Mutating a minibinder against a polymer-forming cytoskeletal protein

The target was a polymer-forming cytoskeletal protein from Candidatus Pelagibacteraceae.

Target sequence: MVNKTKSVLVSDVKIKGNITEKESIIIDGEIEGNINAEIVETFENSFVKGNIKSKETVIGGKLKGNIDSDSVHIKKTADVDGAIKQKTLSIEEGSLLTIKTEIKK

Starting binder sequence: SSLEEKLEELAEEFEEYMDISIDPEEGTIKLRFKPGSGLSEQKNSEIVKAGMDFLPEVEENPDEEESAFRKLKKAMKRILQ

The predicted pose of the binder on its target:
Amino acid sequence: MVNKTKSVLVSDVKIKGNITEKESIIIDGEIEGNINAEIVETFENSFVKGNIKSKETVIGGKLKGNIDSDSVHIKKTADVDGAIKQKTLSIEEGSLLTIKTEIKK
Amino acid sequence: SSLEEKLEELAEEFEEYMDISIDPEEGTIKLRFKPGSGLSEQKNSEIVKAGMDFLPEVEENPDEEESAFRKLKKAMKRILQ
Repeated sequence: MVNKTKSVLVSDVKIKGNITEKESIIIDGEIEGNINAEIVETFENSFVKGNIKSKETVIGGKLKGNIDSDSVHIKKTADVDGAIKQKTLSIEEGSLLTIKTEIKK
Repeated sequence: SSLEEKLEELAEEFEEYMDISIDPEEGTIKLRFKPGSGLSEQKNSEIVKAGMDFLPEVEENPDEEESAFRKLKKAMKRILQ
């Protein structure tokens, strides 16, 4: 059994570029680009600017972009600005969701 | 706008459970479920899904805005019971 299947990007990491991870990635730093993995988890200090494609996504920080996952969990610390495409969705109280709409001035 | 007025009505009616803020200059809606309101995570997600169904329906069919809004309110009331 392999118990080291996670990549961890700590809070002082800043990356510009796309990230592809075969299994799991944990993000607590700043990412500007798209993320593809089976499991993506972001912590409260993270800021992801770009889109996430995965089987499972857990958002605990800031996201400006879209999520395309089978399962999405939005934690109380999350600030999500973008669209969420999912099969299952769970949203903790306290989280902030920002949705674009065509409201006329 | 008619949509903005309806969303403000929604924000007032369900103030006990959530904060809804509309920014017509940016064209955005901000939603936060109030801690301690008694809603489960599943109920929160059901409300968001209902809103995600409502917005495109109105944008694609403006003439049906009133009917779509009544469906949204009925769904939210049912979820919150």

Every structure and effect described here came from a model's predictions, and none was measured.

The starting binder served as the reference for a variant with valine in place of Leu31, tyrosine in place of Arg32 and asparagine in place of Gly36. In the binder's second strand, Leu31 paired backbones with target Leu97, while Arg32 hydrogen-bonded to target Gly94 and lay against it and Leu96. The backbone of loop residue Gly36 bonded to target Glu93. Once these mutations were introduced, predicted binding became weaker. Tyr32 kept only the packing against Gly94, a possible cost, though no single mutation could be blamed.

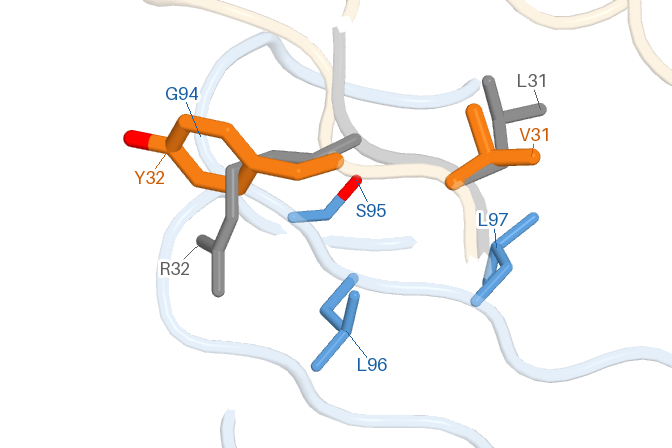
Tyrosine in place of Arg32 and valine in place of Leu31, with old side chains gray, new ones orange, and target Gly94, Ser95, Leu96 and Leu97 blue. These views use one predicted model apiece and draw its polar contacts as dashes; the text goes by what most predictions agree on, which may be fewer bonds.

The binder was next altered with asparagine in place of Lys34, a loop residue that grazed target Glu93. Its modelled grip loosened greatly, and it could no longer be placed reliably on the target. The lysine may have supplied a useful attraction to the negative glutamate.

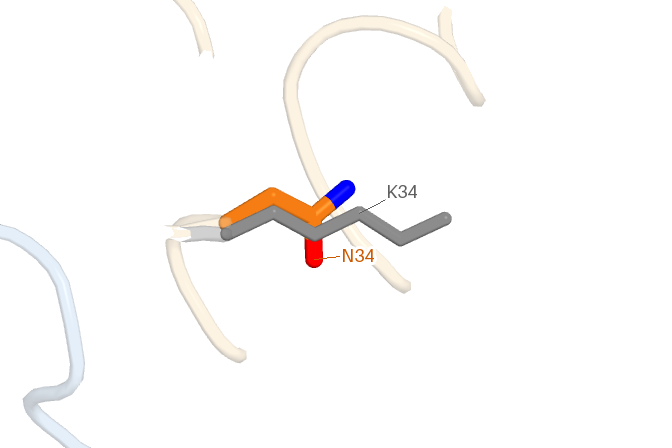
Asparagine in place of Lys34, with no target residue near enough to draw.

Valine in place of Leu31, the backbone partner of target Leu97, was then tried alone. The computed verdict was strongly detrimental. The backbone bond survived and binder Leu3 gained contact with target Ile103, so the contacts did not explain the loss.

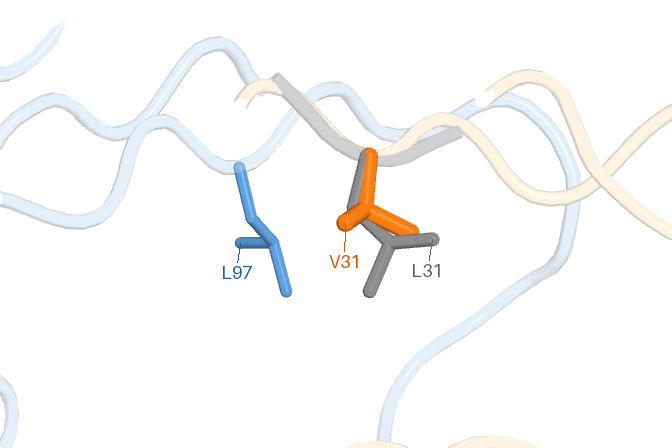
Valine in place of Leu31, beside target Leu97.

Glutamine in place of Leu31, again opposite target Leu97, appeared to impair predicted binding severely. The backbones still paired, but binder Thr28 and Lys30 lost contacts with target Thr98, and Ile29 left target Thr101. A polar side chain here may have unsettled the strand.

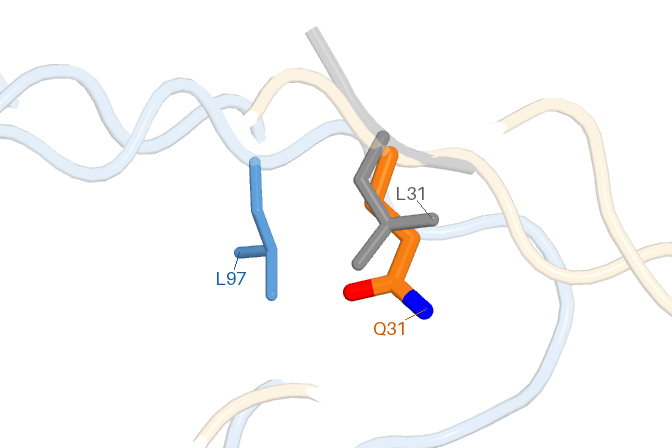
Glutamine in place of Leu31, beside target Leu97.

On the same strand, Ile29 paired backbones with target Ile99 and rested against target Thr101. With leucine in place of Ile29, the expected affinity was higher, and this variant became the reference. Leu29 kept the backbone bond and packed against Ile99 itself. Binder Phe33 gained a backbone bond to target Ser95 and contact with Leu97, and binder Gly38 bonded to target Glu93, although some contacts with target Thr98 and Gly94 disappeared. Moving the side chain's branch farther from the backbone perhaps let the strand settle more favorably.

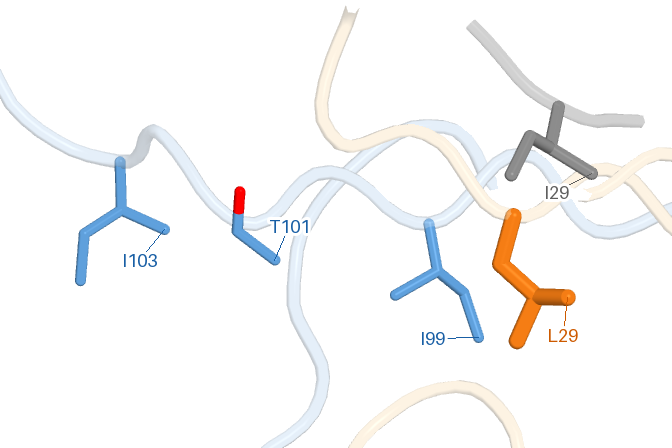
Leucine in place of Ile29, with target Ile99, Thr101 and Ile103.

In the binder's second helix, Ser45 hydrogen-bonded to the backbone of target Leu89 and nestled against Leu89 and Ile91. Here arginine in place of Ser45 lowered predicted binding sharply. No dependable arrangement of the complex emerged, plausibly because a long, charged side chain fitted poorly against those hydrophobic residues.

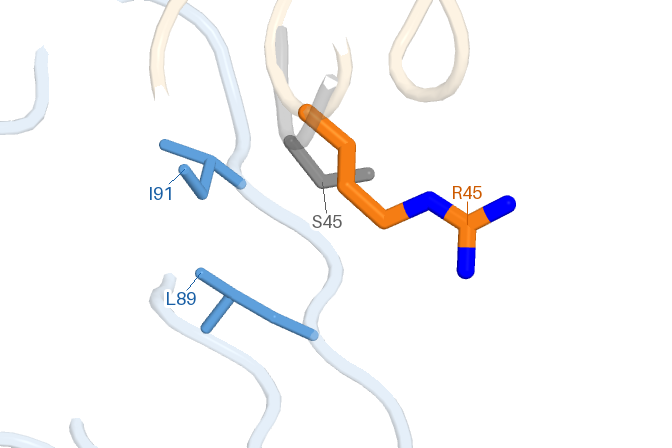
Arginine in place of Ser45, with target Leu89 and Ile91.

Once serine was introduced in place of Leu31, across from target Leu97, the binder was predicted to be far weaker. The backbone bond at this position remained, but binder Phe33 lost its contacts with target Ser95 and Leu97. As with glutamine, the result suggested that the strand needed a hydrophobic side chain here.

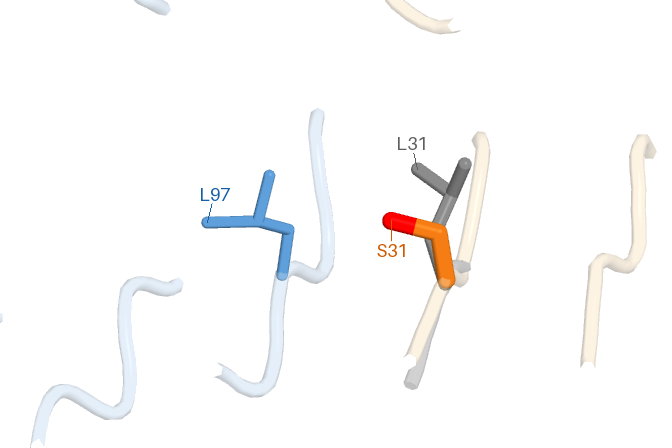
Serine in place of Leu31, beside target Leu97.

The second helix was altered with alanine in place of Lys49, which had brushed target Gln86, Lys87 and Leu89. The computed grip was thereby loosened considerably. Ala49 made no lasting target contact, and binder Leu29 stopped packing against target Ile99. The long carbon stem of lysine may have mattered more than its light contacts implied.

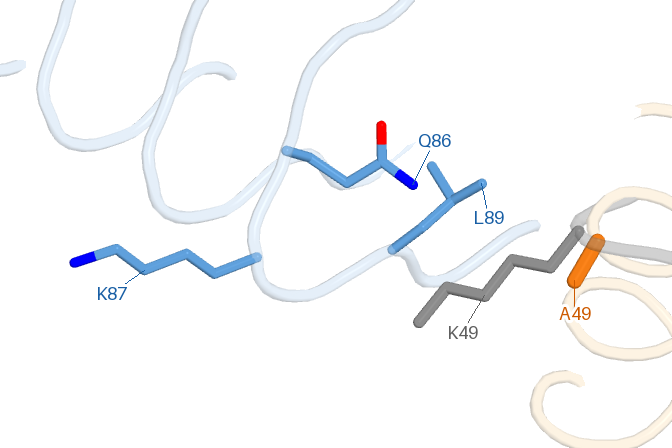
Alanine in place of Lys49, with target Gln86, Lys87 and Leu89.

Another variant had valine in place of Leu39, a loop residue in marginal contact with target Glu93. The predictions judged it detrimental. Val39 had no steady hold on the target, and despite gains elsewhere, binder Phe33 again lost target Ser95 and Leu97. Leucine possibly helped the loop support that end of the strand.

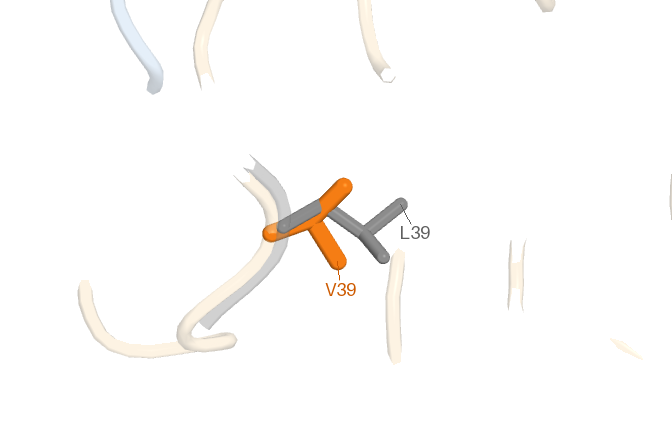
Valine in place of Leu39, with no target residue near enough to draw.

Val48, in the second helix, sat against target Leu89 and Ile91. Tyrosine in place of Val48 appeared to impair modelled binding greatly. The ring additionally reached target Ile84, Leu97 and Ile99, but binder Phe33 and Gly38 lost contact with target Glu93. Its bulk may have wedged the partners out of their preferred fit, even while touching more of the target.

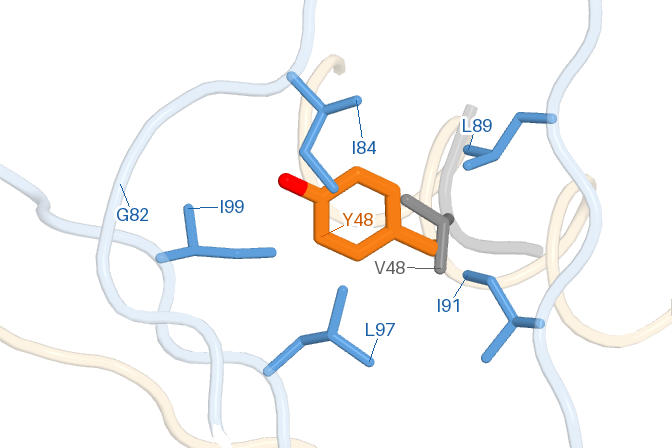
Tyrosine in place of Val48, with target Ile84, Leu89, Ile91, Leu97 and Ile99.

The next variant combined arginine in place of Leu29, leucine in place of Asn44 and proline in place of Ser45. Leu29 had paired with target Ile99, while Asn44 and Ser45 bonded from the helix to the backbones of target Ile91 and Leu89, respectively. After these mutations, the predicted affinity was much lower, with no trustworthy binding geometry. A buried charge, lost hydrogen bonds or a proline-distorted helix could each have contributed.

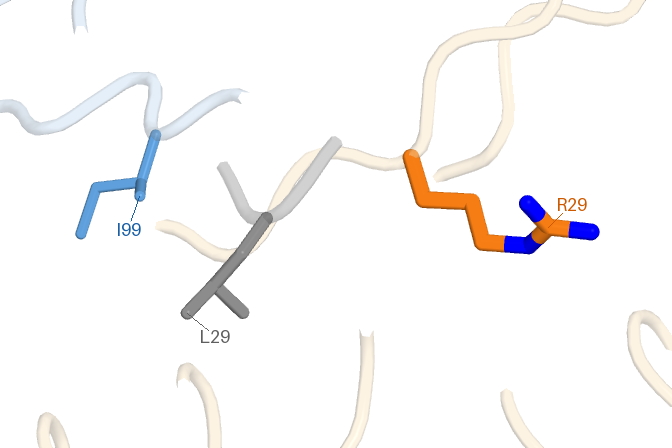
Arginine in place of Leu29 near target Ile99, with the variant laid onto the reference's pose.

Glutamate in place of Lys30, histidine in place of Phe33 and alanine in place of Leu39 also came together. Phe33 had packed against target Ile91, Glu93 and Leu97 and paired backbones with Gly94 and Ser95. Lys30 only skimmed target Leu97 and Thr98, as Leu39 did Glu93. Here the combination lowered computed binding steeply, leaving the binder's placement uncertain. Losing the hydrophobic phenyl ring was a plausible cause, but it was never tested alone.

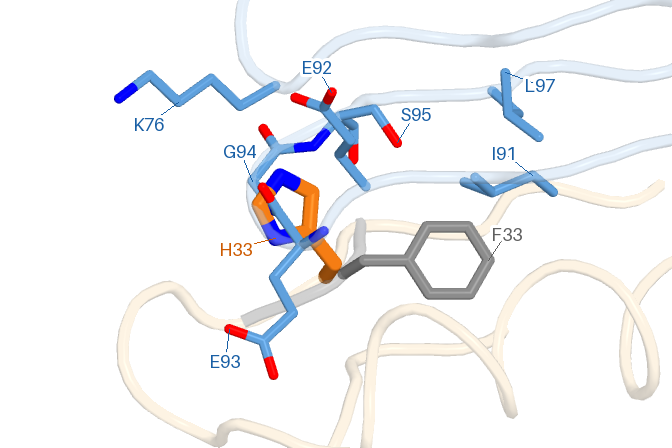
Histidine in place of Phe33 near target Ile91, Glu93, Gly94, Ser95 and Leu97, with the variant laid onto the reference's pose.

Ala68, in the binder's third helix, had no consistent target contact. Once lysine stood in place of Ala68, expected binding became much weaker. Lys68 did not engage the target either, but binder Phe33 lost target Leu97 and binder Gly38 lost target Glu93. The effect was presumably indirect, perhaps through the binder's own packing.

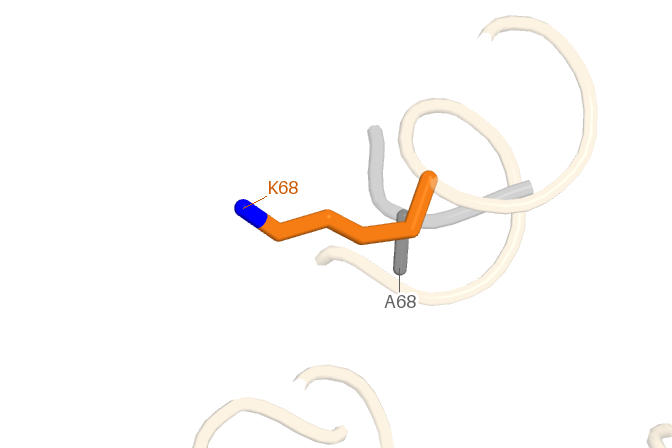
Lysine in place of Ala68, with no target residue near enough to draw.

The reference, which by then carried Leu29, was altered with valine in place of Leu31, opposite target Leu97. Its predicted grip tightened, and the variant became the new reference. The backbone bond persisted and Leu29 lost its packing against target Ile99, which did not explain the gain. The same mutation had been strongly unfavorable alongside Ile29. Positions 29 and 31 lie on the same face of the strand, so their shapes probably had to suit each other.

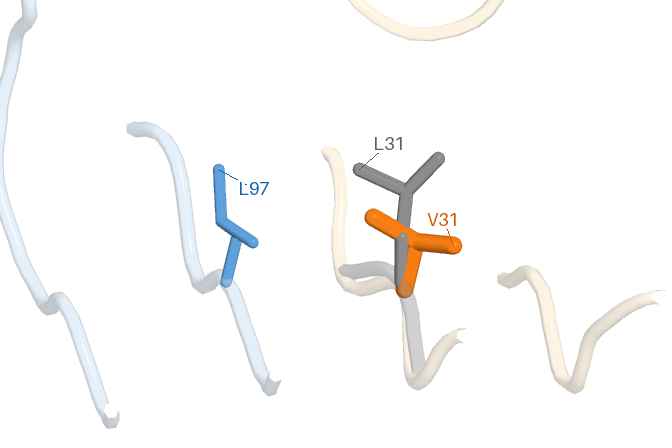
Valine in place of Leu31, beside target Leu97.

The second helix then received proline in place of Glu41, alanine in place of Ser45 and aspartate in place of Glu59. Glu41 had touched target Ile91 and the similarly charged Glu92, Ser45 had bonded to target Leu89, and Glu59 had scarcely reached target Ile103 and Lys104. The computed verdict was beneficial, and all three mutations entered the reference.

Pro41 packed against target Ser90 and Ile91 and formed a backbone bond with Ile91. Ala45 gave up the serine's hydrogen bond but stayed against target Leu89 and Ile91, while Asp59 met target Ile103 and bonded to the backbone of Lys104. Relief of charge repulsion and a closer fit along the helix may both have helped, though the credit could not be divided.

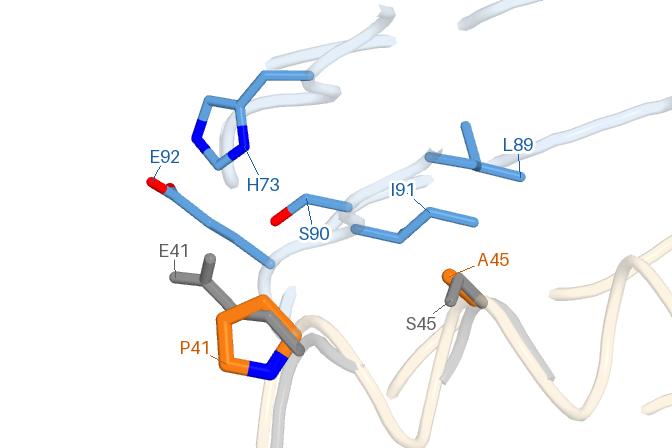
Proline in place of Glu41 and alanine in place of Ser45, with target Leu89, Ser90, Ile91 and Glu92.

Next came glycine in place of Ser37, methionine in place of Lys49 and glutamate in place of Asp59. Loop residue Ser37 had grazed target Glu93, Lys49 had leaned on target Leu89, and Asp59 had held target Ile103 and Lys104. Afterward the modelled affinity was about the same, so the reference stayed. Gly37 still grazed Glu93, and Glu59 kept Ile103 but lost the Lys104 bond. Met49 still covered Leu89, consistent with length mattering more than charge there.

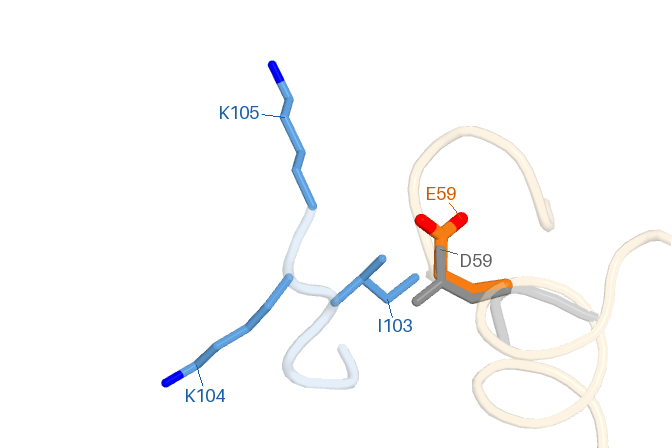
Glutamate in place of Asp59, with target Ile103, Lys104 and Lys105.

Arginine in place of Leu29, the backbone partner of target Ile99, was then tried alone. Here the mutation lowered predicted binding greatly. Arg29 kept the pairing and added a hydrogen bond to target Thr101, but binder Met52 lost target Ile99 and binder Asp59 lost target Ile103 and Lys104. Accommodating the large, charged side chain probably displaced the helix.

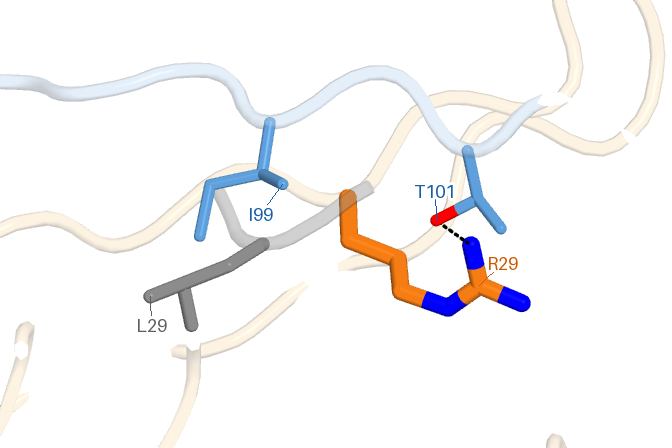
Arginine in place of Leu29 near target Ile99 and Thr101, with the reference binder laid onto the new pose.

The best design overall carried Leu29, Val31, Pro41, Ala45 and Asp59. It was predicted to bind far better than the start, with a confidently modelled interface.

Final binder sequence: SSLEEKLEELAEEFEEYMDISIDPEEGTLKVRFKPGSGLSPQKNAEIVKAGMDFLPEVDENPDEEESAFRKLKKAMKRILQ

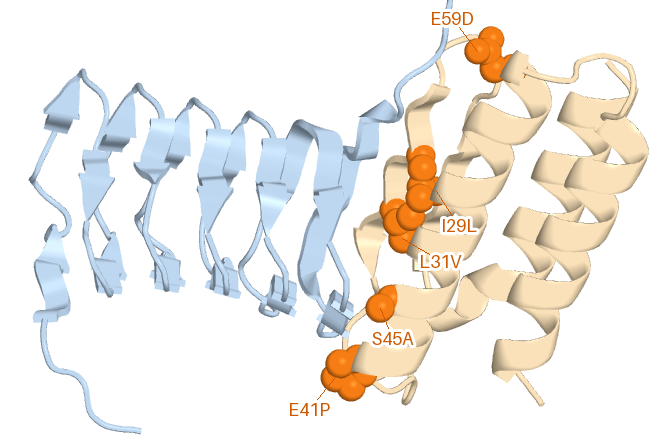
The whole final complex, with the target pale blue, the binder pale orange and side chains that differ from the start as orange spheres.

The predictions favored a binder strand that paired backbones with the target from Gly94 to Thr101, through binder positions 27, 29, 31 and 33. Hydrophobic side chains suited it, with leucine at 29 and valine at 31 working as a pair, and phenylalanine at 33 against target Ile91 and Leu97. The following loop held target Glu93 through the backbones of Gly36 and Gly38, and fared better with Lys34 and Leu39 intact.

Along the binder's second helix, the favored combination had proline at 41, a hydrogen-bonding asparagine at 44, compact residues at 45 and 48, and a long side chain at 49, together covering target Leu89 and Ile91. Binder Met52, Leu55 and an acidic residue at 59 continued the contact along target Ile99, Thr101 and Ile103. The predictions argued against arginine at 29 or 45, polar residues at 31, tyrosine at 48, alanine at 49 and lysine at 68, even where a mutation added contacts of its own.